# Substitutions in a minibinder against a CIA30 domain protein

The target was an NADH:ubiquinone oxidoreductase intermediate-associated protein 30 (CIA30) domain-containing protein from Gammaproteobacteria.

Target sequence: MVNVATVFTSLIINQLALGLVSAPHFSNNVSPNMTKINISNDNWRITNDDVMGGLSQGNVQSRTSAIIFSGNLSTKNNGGFSSVFMPLNDLPQSLSTIAITVTGDGNSYQLRFRRYYQGNLISYKLPFQSIANQTTNHQFELTQAQATFRGRTITNAPPLTSESIVSIGLLIRSEKATEYSITLHNISLGE

Starting binder: DDDDEEVTLDEFLEYLENLFFEYPGPPGMSSAERLREILRNPENAREFRRFAERYGDRRRFRF

The predicted pose of the binder on its target:
Amino acid sequence: MVNVATVFTSLIINQLALGLVSAPHFSNNVSPNMTKINISNDNWRITNDDVMGGLSQGNVQSRTSAIIFSGNLSTKNNGGFSSVFMPLNDLPQSLSTIAITVTGDGNSYQLRFRRYYQGNLISYKLPFQSIANQTTNHQFELTQAQATFRGRTITNAPPLTSESIVSIGLLIRSEKATEYSITLHNISLGE
Amino acid sequence: DDDDEEVTLDEFLEYLENLFFEYPGPPGMSSAERLREILRNPENAREFRRFAERYGDRRRFRF
């Protein structure tokens, strides 16, 4: 149940629940020094396109060990998006990767981040493809996240670093009416 | 394919997401209500209107 298309280095270490064990340093995989982010809380906030008159109805439900981001997207009134974010603080330095575990619905989503830089909030995004009714893992280098400022790609933004992240979230956008549901089970930062 | 609406929507989404990061509101408050609360501050309302005029038709923003 691993999403092979999103693994940038192929470390096929046993999927047993033994915890992350460092692969031999012959691979490009980041060290197993993983920091798990607590996602089971009520700090998640939904933004629907109702802020611009849209009719999408996105929701978030917190579970003991997961959140469910789900709803309906409507393209009426130039809508077609929903997002959910939570704040982060005090993340450790020197973690260069992020991994998420999701049970998806086949829709594409964006993993999104914010940081402060020179007095401004800068957004970063990483698109990924979910697989219907499958739990998949997606791993990224933080430096792969595309920086934007006020919706425009910027080329001189600092690389995203683990300690700089102040917000993390998911966004779905569609050009057609879409029912969606994605369960986020885990967010971890690693070397 | 020159779809300016996609670019304009991306700019609006990022602006709103950043604004809501600064003003998250209580759990369960709708995003439209959060925006209305934020815009009760006249400085925020002026900034929002300048942004909306720059990137789109203000009538698309229903509050």
């Amino acid at each position: 149940m691993v999403n092979v298309a999103t693994v940038f280095t192929s470390l096929i270490i046993n999927q047993l629940a033994l915890g992350l064990v460092s692969a031999p340093h012959f691979s490009n995989n980041v060290s197993p020094n993983m920091t798990k982010i607590n996602i089971s809380n009520d700090n998640w906030r939904i933004t629907n396109d109702d802020v611009m008159g849209g009719l999408s109805q996105g929701n978030v439900q917190s579970r003991t060990s997961a959140i469910i981001f789900s709803g309906n997207l409507s393209t009426k009134n130039n809508g077609g998006f929903s997002s959910v974010f939570m704040p982060l603080n005090d993340l450790p330095q020197s973690l260069s990767t992020i991994a998420i575990t999701v049970t998806g619905d086949g829709n594409s989503y964006q993993l999104r981040f914010r940081r402060y830089y020179q007095g401004n909030l800068i957004s970063y995004k990483l698109p990924f493809q979910s697989i219907a009714n499958q739990t998949t893992n997606h791993q990224f280098e933080l430096t792969q996240a595309q920086a934007t400022f006020r919706g425009r790609t910027i080329t001189n933004a600092p690389p995203l670093t683990s300690e700089s992240i102040v917000s993390i979230g998911l966004l779905i956008r569609s050009e057609k009416a879409t029912e969606y549901s994605i369960t986020l089970h885990n967010i971890s930062l690693g070397e | 394919d020159d779809d300016d609406e996609e670019v304009t929507l991306d700019e609006f989404l990022e602006y709103l997401e950043n604004l809501f990061f600064e003003y998250p509101g209580p759990p369960g408050m709708s995003s439209a209500e959060r925006l209305r609360e934020i815009l009760r501050n006249p400085e925020n309302a002026r900034e929002f209107r300048r942004f909306a005029e720059r990137y789109g038709d203000r009538r698309r923003f229903r509050f």

All structures and binding outcomes here were computed, and none was measured experimentally.

## E5K/R34E

E5K/R34E gave a large predicted loss against the starting binder, the first template. Binder Glu5 had made no persistent contact, while Arg34, in helix 2, had hydrogen-bonded to the backbone of target Ile46. With both charges reversed, the binder could not be placed reliably, and this variant alone could not assign the blame.

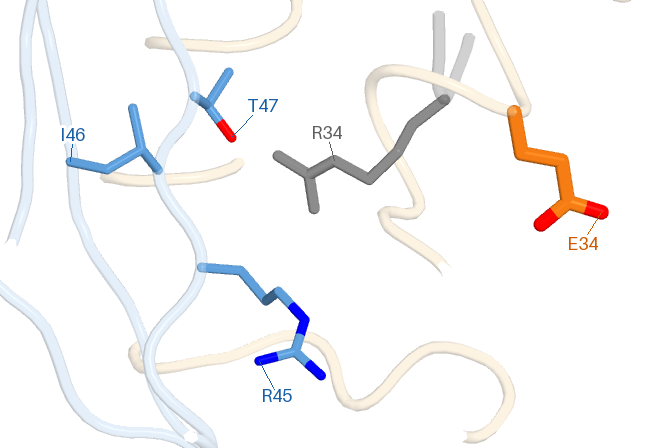
R34E overlaid on the earlier pose near target Arg45, Ile46 and Thr47, with the old side chain gray, the new one orange and target residues blue. Dashes in these pictures mark polar contacts in a single prediction; a bond that most other predictions lack is treated as absent in the text.

## L13F/G25S

L13F/G25S left predicted binding about level. In binder helix 1, Leu13 had rested against target Phe81, and the larger phenylalanine also reached residues including Thr47, Met52 and Leu171. Binder Ser25 preserved glycine's backbone hydrogen bond to target Arg45. Broader contact brought no net benefit, so the template stayed.

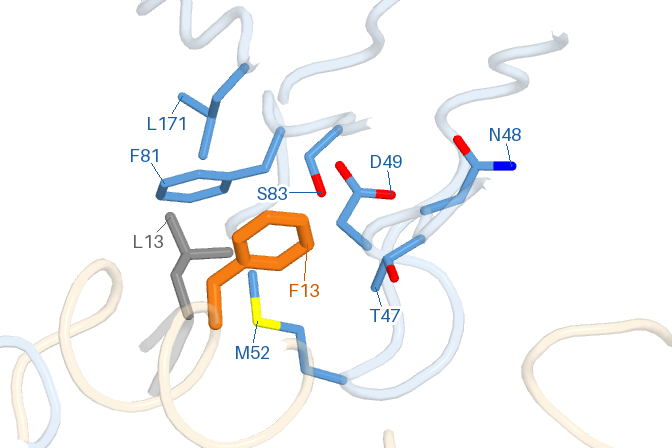
L13F among target residues including Thr47, Met52, Phe81 and Leu171.

## S31N

S31N was expected to hurt. Ser31, in binder helix 2, had lain against target Thr47 and hydrogen-bonded to Asp50 and the Asn48 backbone. Asparagine left the binding mode uncertain, perhaps because its bulkier amide could not fit where the small hydroxyl had.

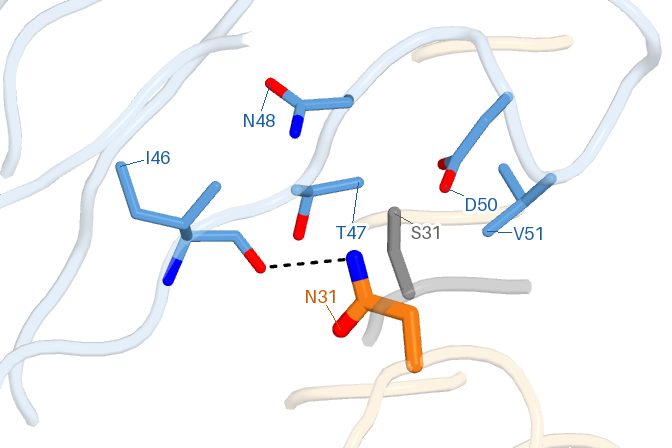
S31N beside target Thr47, Asn48 and Asp50.

## L13E/L35Q

L13E/L35Q was neither superior nor inferior by the score. Binder Glu13 kept leucine's contact with target Phe81, touched Leu171 and formed salt bridges with Arg112 and Arg173. In helix 2, Gln35 hydrogen-bonded to the backbone of target Val51, which leucine had only grazed. The cost of stripping water from these polar groups may have offset their new bonds.

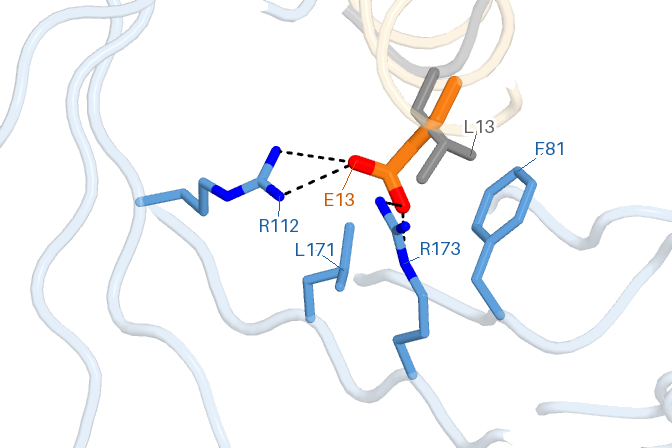
L13E with target Phe81, Arg112, Leu171 and Arg173.

## E17R/P27Q

E17R/P27Q underperformed badly in silico. Glu17, in binder helix 1, had formed a salt bridge with target Arg112, hydrogen-bonded to Ser83 and touched Phe85. The binder's loop residue Pro27 had leaned on target Arg45. The variant had no dependable docked structure. A long cation near target Arg112 and Arg114 was a plausible cause, though the proline's removal could also have contributed.

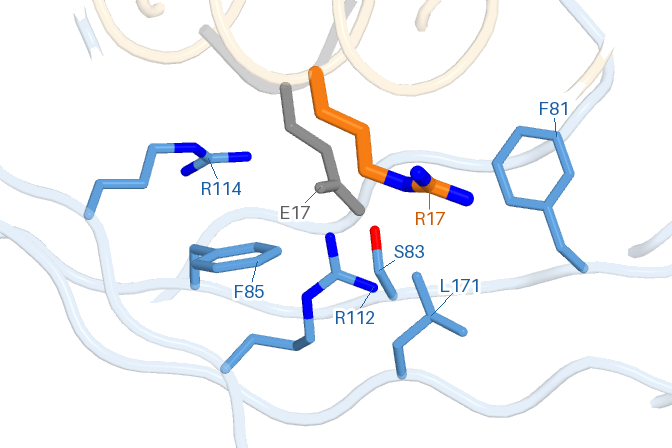
E17R near target Ser83, Phe85, Arg112 and Arg114.

## L9Y/E17Q

Predicted binding hardly moved with L9Y/E17Q. Tyr9, in binder helix 1, retained leucine's contacts with target Met52 and Arg173, reached Phe81 and hydrogen-bonded to the Asn78 backbone. Binder Gln17 lost the Arg112 salt bridge and Phe85 contact but kept its hydrogen bonds to target Ser83 and Arg114. Either the charge was dispensable or the tyrosine compensated.

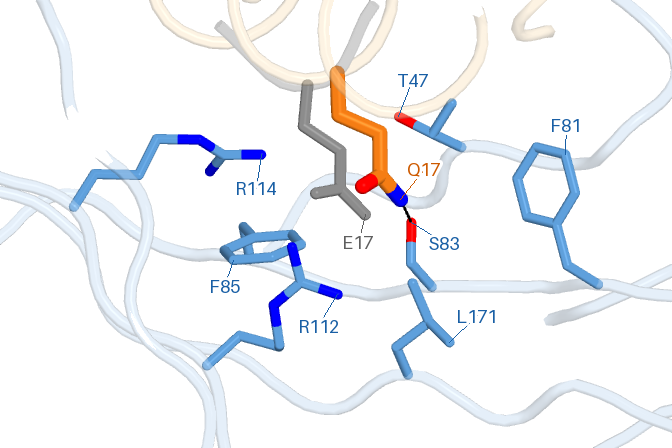
E17Q with target Ser83, Phe85, Arg112 and Arg114.

## R34E

R34E alone was expected to be a much weaker binder, and again no reliable complex emerged. This substitution was therefore sufficient for a large loss without E5K. Arginine can donate a hydrogen bond to a backbone carbonyl and glutamate cannot, so losing the link to target Ile46 was one likely explanation.

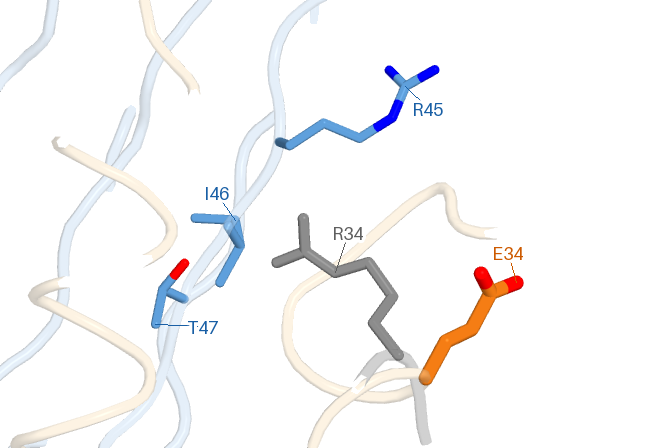
R34E superimposed on the earlier pose beside target Arg45, Ile46 and Thr47.

## R60A

R60A was expected to make little difference. Arg60, in the binder's C-terminal loop, had only brushed target Met52, Gly53 and Asn78. Alanine settled against Met52, and its backbone hydrogen-bonded to that of Gly53. The long charged side chain appeared unnecessary.

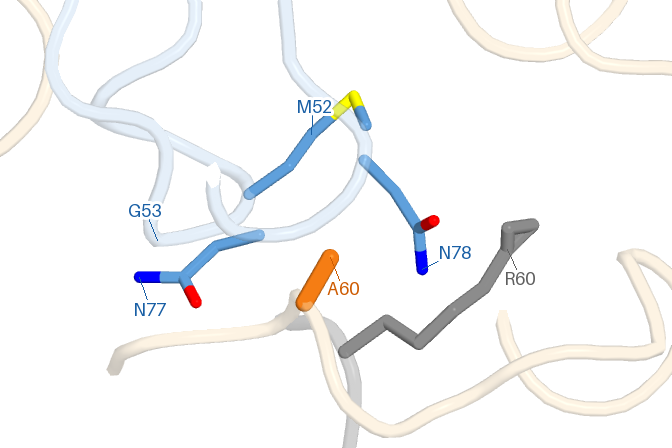
R60A near target Met52, Gly53 and Asn78.

## E22M

E22M performed much like the template in silico. Glu22, at the end of binder helix 1, had hydrogen-bonded to target Tyr116, whereas methionine made only glancing contact with Leu121. That hydrogen bond seemed to contribute little.

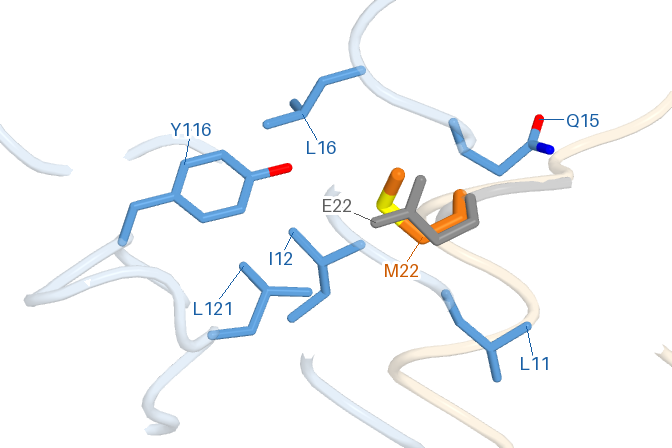
E22M near target Tyr116 and Leu121, with the old binder overlaid on the new pose.

## F12M

F12M produced a predicted gain and became the template. Phe12, in binder helix 1, had pressed against target Met52, which methionine scarcely reached. Reduced contact did not explain the improvement, although a flexible side chain may have let neighboring residues settle better.

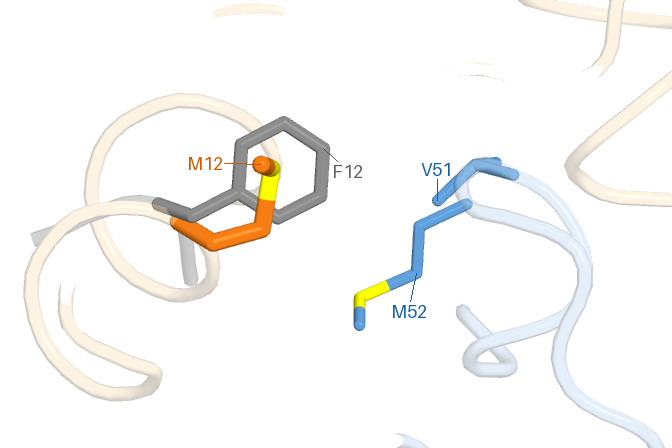
F12M beside target Val51 and Met52.

## L13R

L13R outperformed the F12M template in silico and was carried forward. Like leucine, binder Arg13 lay against target Phe81 and Leu171, but it brought positive charge near Arg112 and Arg173. Meanwhile, the salt bridge to target Arg112 passed from binder Glu17 to Glu14, and binder Leu16 gained contact with target Met52.

Arginine's hydrocarbon stem could stand in for leucine, and the rearrangement may have helped. Still, the contacts did not clearly explain why it improved the prediction when the seemingly complementary glutamate, tested with L35Q on the earlier template, had not.

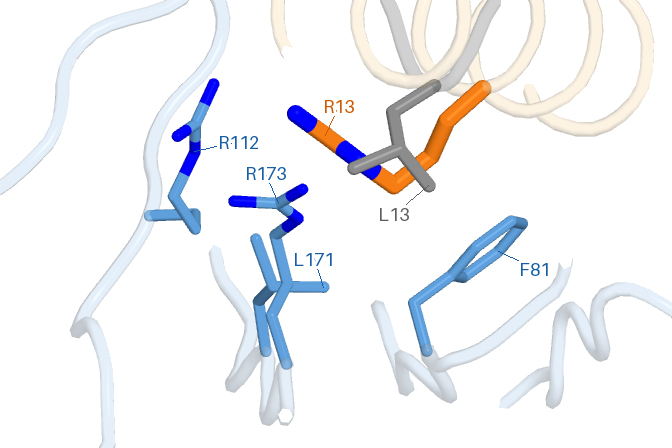
L13R with target Phe81, Arg112, Leu171 and Arg173.

## D1Y/P27H

D1Y/P27H brought no appreciable predicted change. Binder position 1 had no lasting contact as either residue. Binder Pro27 had touched target Asp42 and Arg45, while histidine gave up Arg45, stayed against Asp42 and hydrogen-bonded to its backbone. Proline thus seemed replaceable, which cast more suspicion on E17R in the earlier pair.

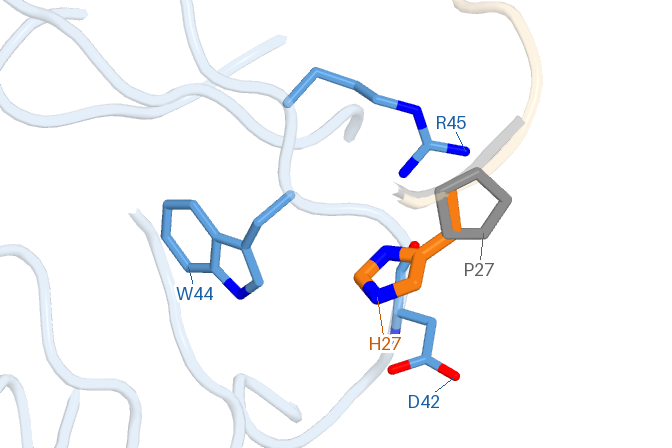
P27H near target Asp42, Trp44 and Arg45.

## L16V/A32N

L16V/A32N was expected to be a stronger binder, and both substitutions entered the template. In binder helix 1, the shorter Val16 kept leucine's contact with target Val51 but lost Met52. In helix 2, Ala32 had only skimmed target Asp50 and Val51, whereas asparagine hydrogen-bonded to both the side chain and backbone of Asp50. An amide suited that polar spot, but neither substitution was tested alone.

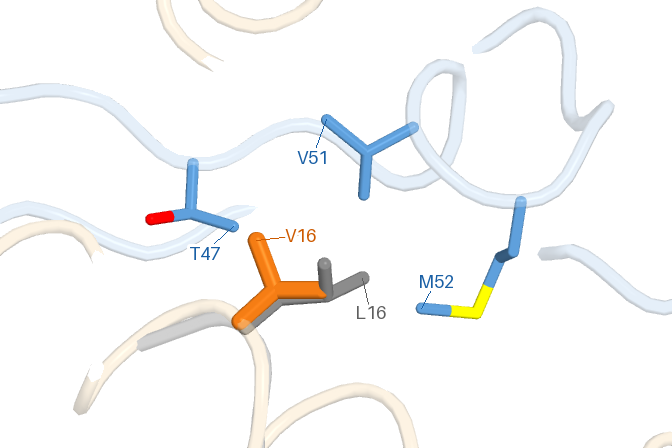
L16V beside target Thr47, Val51 and Met52.

## L9F

L9F was on a par with the template by the score. Binder Leu9 by then contacted target Phe81, and phenylalanine added Met52, Gly79 and Arg173. As in the tyrosine variant, a ring fitted here without evident benefit.

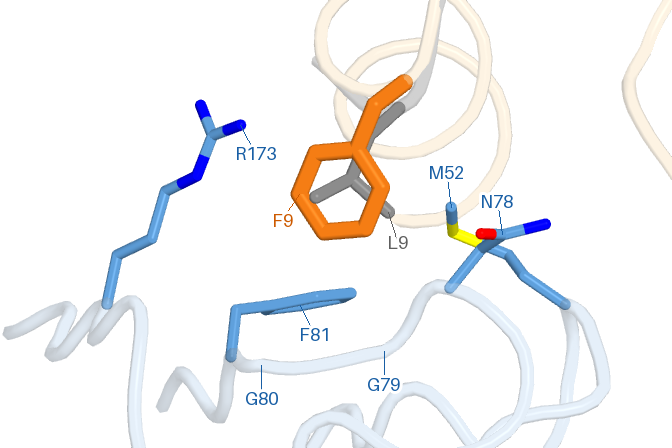
L9F among target Met52, Gly79, Phe81 and Arg173.

## L9F/D57S

L9F/D57S was expected neither to help nor to hurt. Binder Phe9 again spread from target Phe81 to Met52, Gly79 and Arg173, this time also touching Asn78. Binder loop position 57 made no consistent contact as aspartate or serine, so the template was retained.

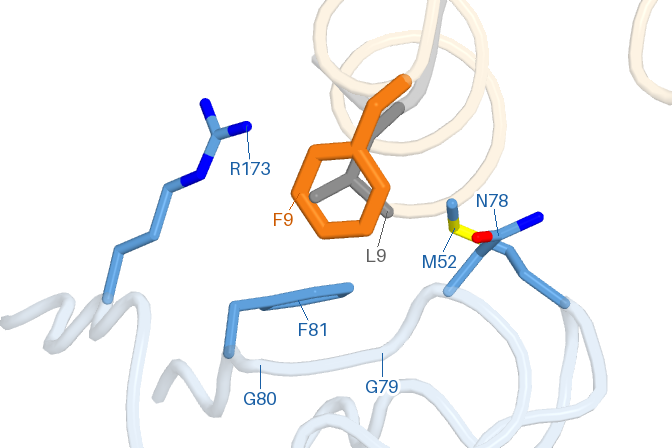
L9F with target Met52, Asn78, Gly79, Phe81 and Arg173.

## The final design and the target's preferences

The best design carried F12M/L13R/L16V/A32N. It had a confidently modelled interface and was expected to be a much stronger binder than the start.

Final binder: DDDDEEVTLDEMREYVENLFFEYPGPPGMSSNERLREILRNPENAREFRRFAERYGDRRRFRF

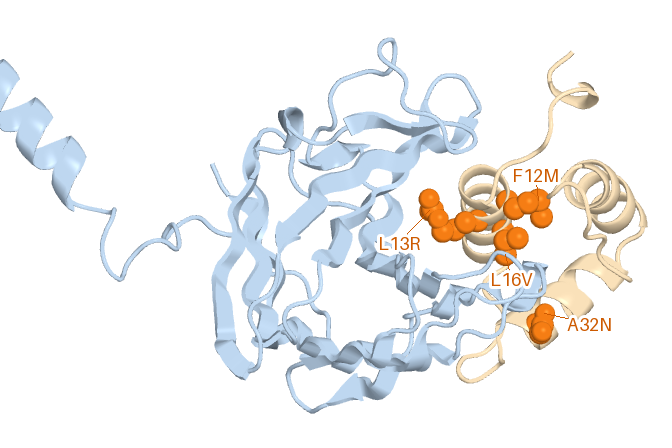
The final complex, with the target pale blue, the binder pale orange and side chains differing from the start as orange spheres.

The predictions favored a binder whose first helix supplied both nonpolar and polar partners. Binder Leu9 and Arg13 covered target Phe81, Val16 and Phe20 met Val51, and Phe21 lay against Tyr116, Leu121 and Val166. Binder Asp10, Glu11 and Glu14 paired with target Arg173, Arg150 and Arg112, respectively, although these acids and the two phenylalanines were never varied. Methionine was preferred to phenylalanine at binder position 12, and arginine to leucine at 13. Position 17 appeared to suit a hydrogen-bonding partner for target Ser83, either glutamate or glutamine.

In binder helix 2, the predictions favored a small serine at 31 and arginine at 34, along with Asn32 facing target Asp50 when combined with Val16. They argued against asparagine at 31, glutamate at 34 and, less certainly, arginine at 17. Binder positions 1, 22, 27, 57 and 60 looked tolerant of some change, and merely enlarging the contact surface with aromatic rings at 9 or 13 brought no predicted gain.